# A nanobody against acyl carrier protein

The target is acyl carrier protein from Hyphomicrobiales.

Target sequence: MLEGIEPDTLERLLDLVAKEGMVERDALKPDASFEDLGIESADMVVILMAIEEEFGVYIPVDGELAEATTVGDFLKVLSERMKEGAA

Starting nanobody, numbered sequentially along its chain: QVQLVESGGGMVQPGGSLRLSCAASGFDIEDYDMSWVRRAPGKGPEWVSTISEDDGTVDYADSVKGRFTISRDNAKNTLYLQMNSLKPEDTALYYCAKIPSGSPFNNLYWGQGTQVTVSS

In silico complex, binder last:
Amino acid sequence: MLEGIEPDTLERLLDLVAKEGMVERDALKPDASFEDLGIESADMVVILMAIEEEFGVYIPVDGELAEATTVGDFLKVLSERMKEGAA
Amino acid sequence: QVQLVESGGGMVQPGGSLRLSCAASGFDIEDYDMSWVRRAPGKGPEWVSTISEDDGTVDYADSVKGRFTISRDNAKNTLYLQMNSLKPEDTALYYCAKIPSGSPFNNLYWGQGTQVTVSS
């Protein structure tokens, strides 16, 4: 489970990923990889921009995010960025 | 250091044309898939077009197909988007993006965008 993210915020994040990645919400399990979901790098540009707009967070696409390969990895990085922005 | 600088935006009447440029430095654009993405007020971001590094294959969103043409000039290291028959719905901030060839996030970059405004 992803700790530190409010349940409503988590649902909005997953809705954005599903919408912009053109995947079913049920497919967005923590261990699902973006490659297996068919989410391409061009789709990730749109997804990150949508998240930045919706939540007002800056998400650098290098460092920790560059190593994310699954939905769970991605959400963990986002949770850490949201904590830093809230501080 | 990777840098992408978009330019060529402006105000134009419906039916008009603009050509956007994206000057790249720190990498060779011929080695990567390159994309245009736009962000309109009150809407989420929308993918517009991609040109593939592999074979130069181009692809477009249905909303712009037949009106927009993506191209690149490898000698100038510059990506272009020719926009014809512009509509008010095309009003947006347009970004070019360097698409990584491995991990979906690794070395993903986009510029600061250039504004296109289409109004009667």

All structures and binding outcomes here are computed predictions, not assay results.

## CDR3 and the surface around target Ala66

Trial 1 makes the swap F105L in the starting design, the first template. According to the prediction, the variant binds no differently. In CDR3, Phe105 lies against a largely hydrophobic patch of target Phe34, Met44, Leu48, Leu65, Ala66, Ala68 and Phe74. The smaller leucine reaches target Met44, Val61, Ala66 and Phe74, while binder Asn106 gains a backbone-to-backbone hydrogen bond with target Ala66, perhaps offsetting the lost packing.

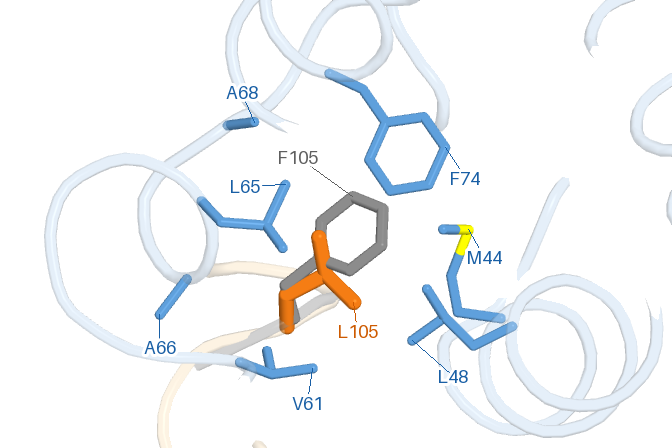
F105L, with the old side chain gray, the new one orange, and target residues including Met44, Val61 and Phe74 blue. Here and below, any dashes link polar atoms that lie close in one sampled model; the text follows the consensus of the predictions, so the two can differ.

Trial 2 pairs S35V with N106D. The complex is predicted to form as readily as the template's. CDR1 position 35 only grazes target Ala42 with either side chain, and Asp106 rests on target Ala66 as asparagine does. Binder Pro100 loses its contact with target Ser41 at no evident net cost.

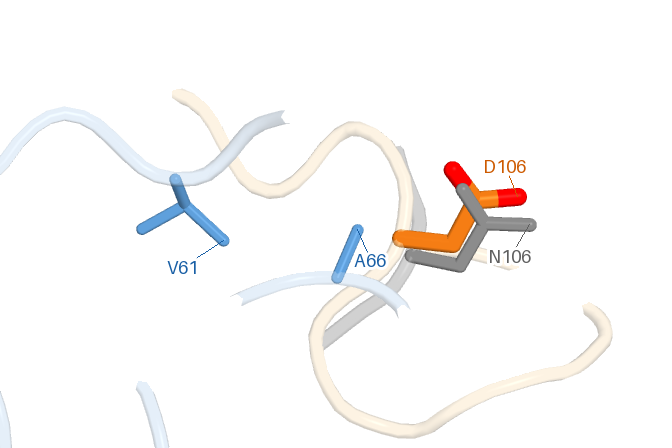
N106D beside target Val61 and Ala66.

In trial 3, once S103E and F105L are introduced, the modelled interaction is essentially unaltered. In CDR3, glutamate gives up Ser103's hydrogen bond to the target Ala66 backbone and merely brushes the surface. Leu105 sits as in trial 1. Framework Arg39 gains packing and a hydrogen bond with target Met49, which may compensate.

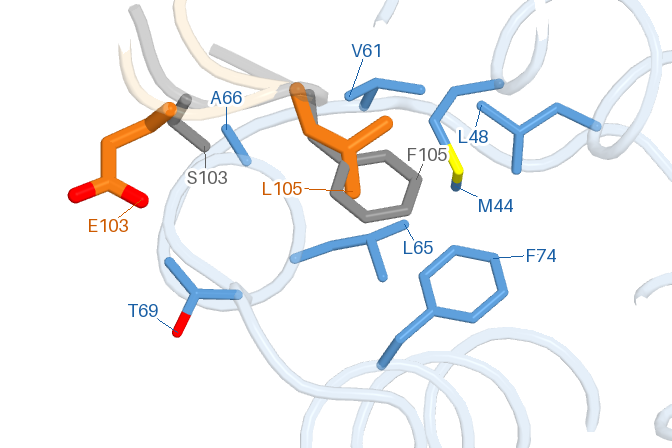
S103E and F105L near target Met44, Ala66, Thr69 and Phe74.

Trial 4, N106D alone, is expected to leave binding intact. Aspartate touches target Ala66 more lightly than asparagine does, suggesting that this contact matters little.

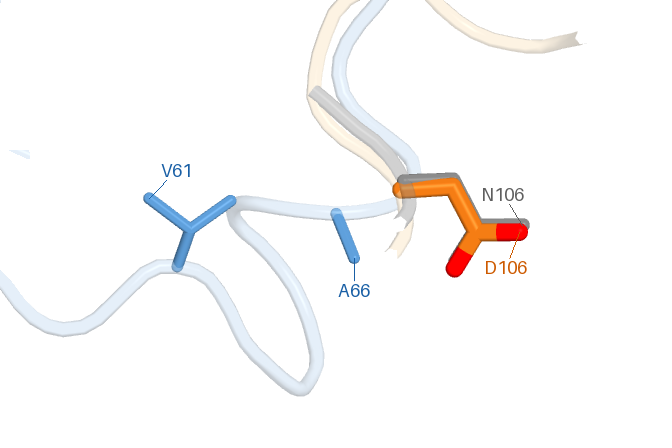
N106D with target Val61 and Ala66.

Trial 5 gives the S103T variant, predicted to bind much like the template. Threonine retains a hydroxyl and the hydrogen bond to the target Ala66 backbone. Its added contact with target Thr69 brings no clear benefit.

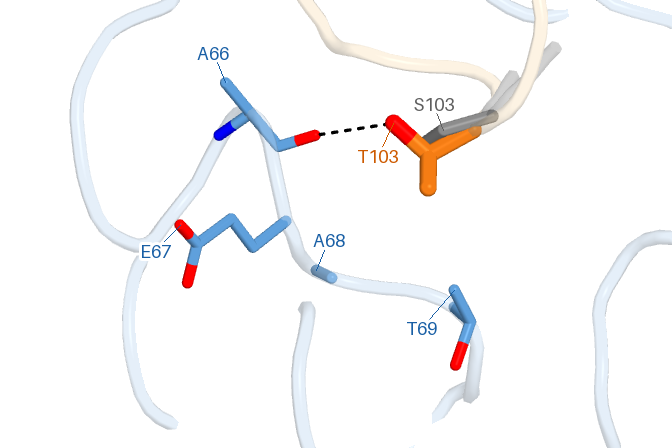
S103T alongside target Ala66 through Thr69.

## CDR3 and the target helix bearing Met44 and Val45

Trial 6 combines A97L and S103W, and the complex is predicted to form less readily. In the template, Ala97 at the base of CDR3 meets target Val45, and Ser103 bonds to target Ala66. The variant cannot be placed reliably on the target, so its contacts are unknown. Crowding by either larger side chain is plausible.

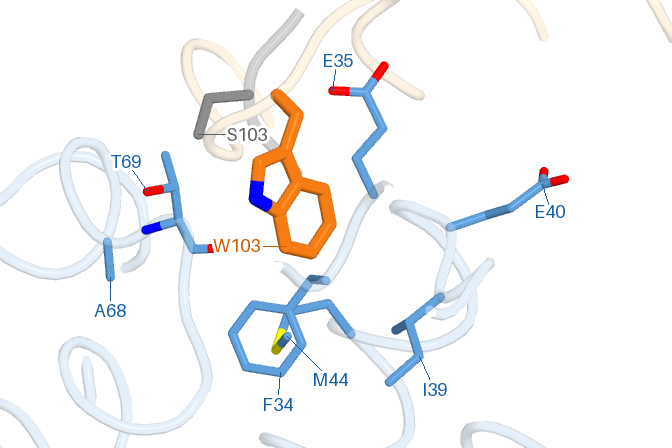
S103W with target residues including Phe34, Glu40 and Thr69.

With P100L and F105L in trial 7, the computed interaction holds at the template's level. Pro100 in CDR3 rests against target Ser41, which Leu100 only skims, and framework Val37 loses target Val46. Leu105 covers much of the hydrophobic patch. New hydrogen bonds, from binder Arg39 to target Met49 and binder Asn106 to target Ala66, may balance the losses.

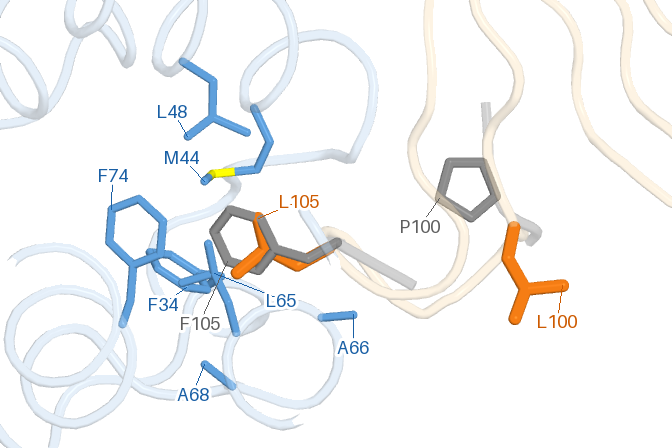
P100L and F105L with target Phe34, Met44, Ala66 and Phe74.

Introducing A97V and P104S in trial 8 lowers predicted binding. The template's Ala97 contacts target Val45, and its Pro104 contacts target Phe34; the variant yields no dependable bound structure. Both trials that enlarge position 97 fare worse, hinting at limited room, but neither isolates that swap. Losing proline's rigid ring could also be responsible here.

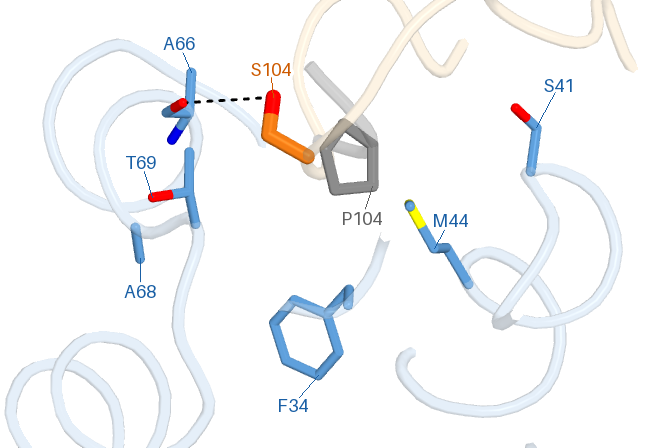
P104S near target Phe34, Ser41 and Met44.

Trial 9 makes F105W and L108F, and the prediction is weaker binding than the template's. Binder Phe105 and Leu108 both touch target Met44, with Leu108 also reaching target Val45 and Val61. Larger rings may overfill this shared space, though the variant's placement is too uncertain to show it or to blame either swap.

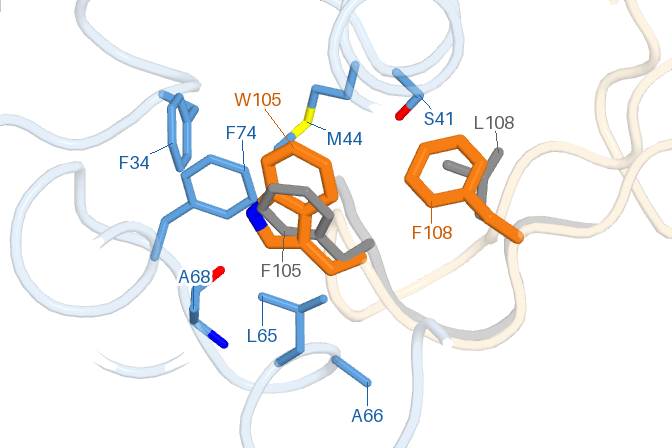
F105W and L108F with target Phe34, Met44, Leu65 and Phe74.

Upon I99L and F105L in trial 10, the complex is predicted to form more readily, and this variant becomes the template. In CDR3, Leu99 meets target Ser41 and Ala42 just as isoleucine does. Leu105 and the binder's Asn106 backbone bond repeat trial 1. Since F105L alone is neutral, the gain appears to need I99L, by itself or with Leu105. Moving the side-chain branch away from the backbone may ease the loop's fit, but the contacts do not show this.

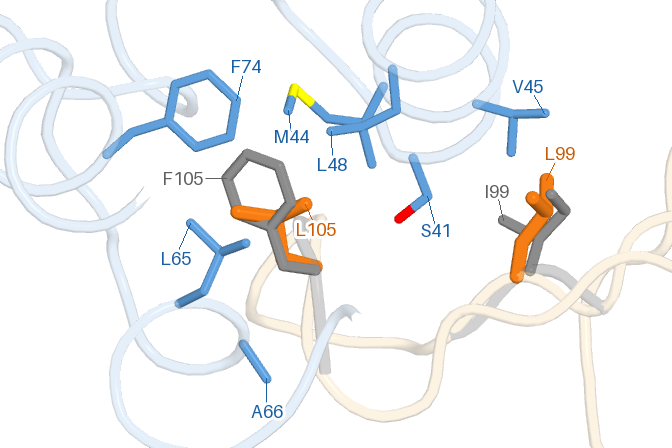
I99L and F105L with target Ser41, Met44, Val45 and Phe74.

## CDR2 and the polar positions of CDR3

Once S52R is introduced in trial 11, the modelled interaction stays about as strong as the new template's. Ser52 in CDR2 has no lasting target contact, whereas arginine forms a salt bridge with target Glu40. The cost of desolvating the charges and restraining a long side chain may cancel the attraction.

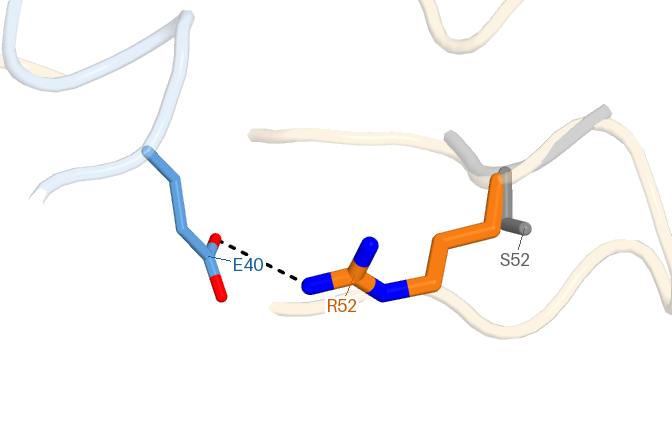
S52R with target Glu40.

Trial 12 introduces S52R and N106D together, leaving predicted binding intact. Arg52 again pairs with target Glu40, while Asp106 loses the backbone bond to target Ala66 and hardly touches it. Neither swap is kept.

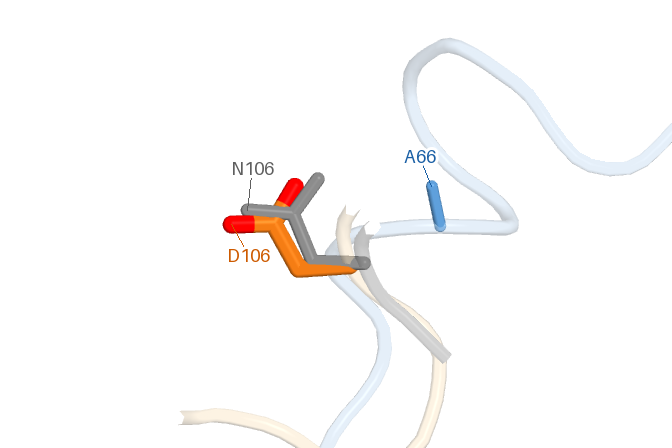
N106D beside target Ala66.

Trial 13 tests N106D alone, and the variant is predicted to bind like the template. This time the bond to target Ala66 survives, as a bond between backbones can when a side chain changes. Binder Leu105 loses target Val61 without apparent penalty.

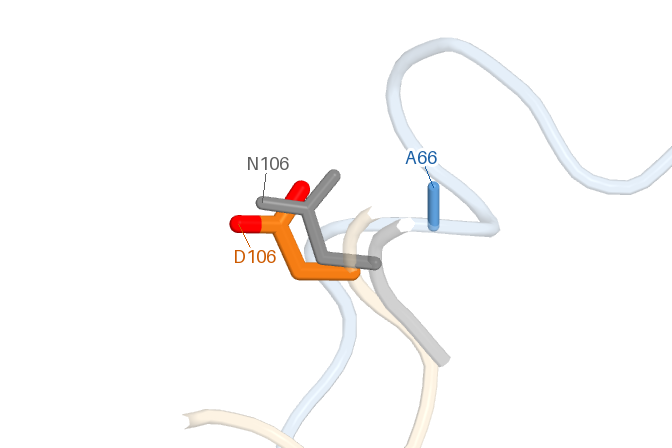
N106D and target Ala66.

Upon L99G and N103's alternative, S103N, in trial 14, the complex is predicted to form less readily. The template's Leu99 lies against target Ser41 and Ala42, while its Ser103 now only brushes target Ser41, Ala66 and Ala68. No reliable arrangement emerges for the variant. Removing the leucine side chain seems the likelier cause, since position 103 tolerates other polar residues, but the swaps are not separated.

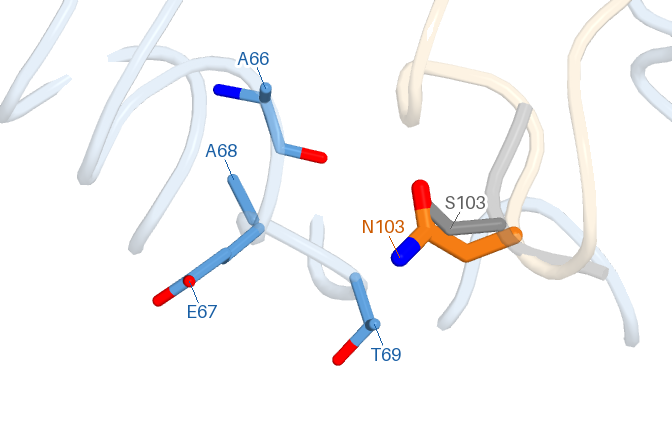
S103N alongside target Ala66 through Thr69.

## CDR1 and the CDR3 backbone

In trial 15, once I29V and N107G are introduced, the computed interaction strengthens, and both swaps join the template. Neither CDR1 position 29 nor CDR3 position 107 holds a steady target contact, before or after. Elsewhere, binder Ser103 gains a backbone hydrogen bond to target Ser41, and binder Pro104 leaves target Met44. An indirect effect on loop shape is plausible, though neither swap can take the credit alone.

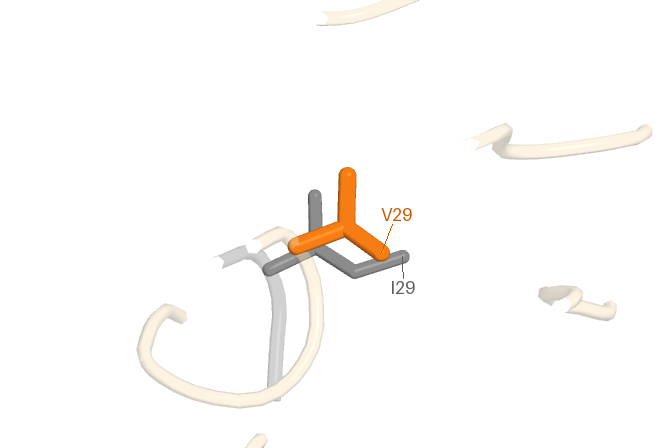
I29V, with no target residue close enough to draw.

Introducing P100G in trial 16 raises predicted binding, and the swap is kept. Proline only rests against target Ser41, whereas Gly100 hydrogen-bonds to it through its backbone. Binder Pro104 also gains contact with that serine, while binder Ser103 loses its bond to it. Glycine has the amide hydrogen and flexibility that proline lacks, which may let the loop settle more closely.

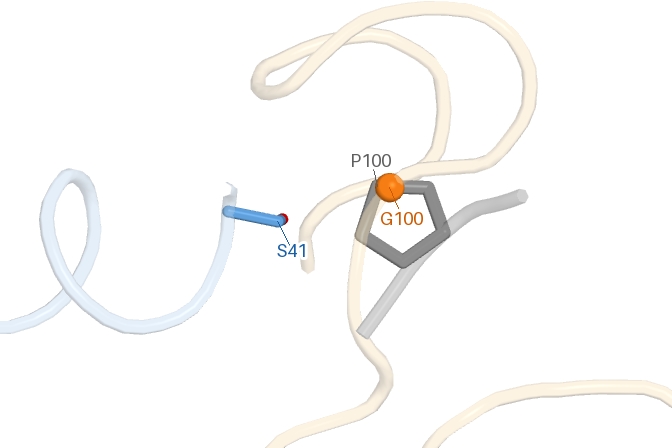
P100G beside target Ser41.

## The whole interface

The best design overall carries I29V, I99L, P100G, F105L and N107G: QVQLVESGGGMVQPGGSLRLSCAASGFDVEDYDMSWVRRAPGKGPEWVSTISEDDGTVDYADSVKGRFTISRDNAKNTLYLQMNSLKPEDTALYYCAKLGSGSPLNGLYWGQGTQVTVSS

It is predicted to bind far better than the starting design, with moderate confidence in the modelled interface.

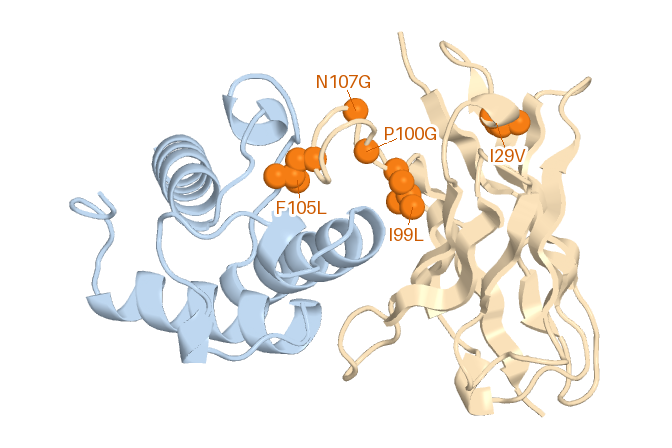
The final complex, with the target pale blue, the binder pale orange and side chains that differ from the start as orange spheres.

The predictions favor a hydrophobic binder face. Framework Val37, Pro45, Tyr95 and Trp110, joined by Arg39, gather around target Met49, although no trial varies them. In CDR3, Leu108 covers target Met44 and Val45, and leucine suffices at 105 for the patch around target Phe74.

Near target Ser41, they favor leucine at binder position 99 and glycine at 100. Backbones supply the hydrogen bonds, from binder Gly100 and Pro104 to target Ser41 and from binder Asn106 to target Ala66. Binder Val29 and Gly107 are favored as a pair, apparently indirectly.

Added charge at binder positions 52, 103 or 106 brings no predicted gain. The combinations to avoid are those that enlarge Ala97 alongside S103W or P104S, put bigger aromatic rings at both 105 and 108, or strip the side chain from 99 alongside S103N.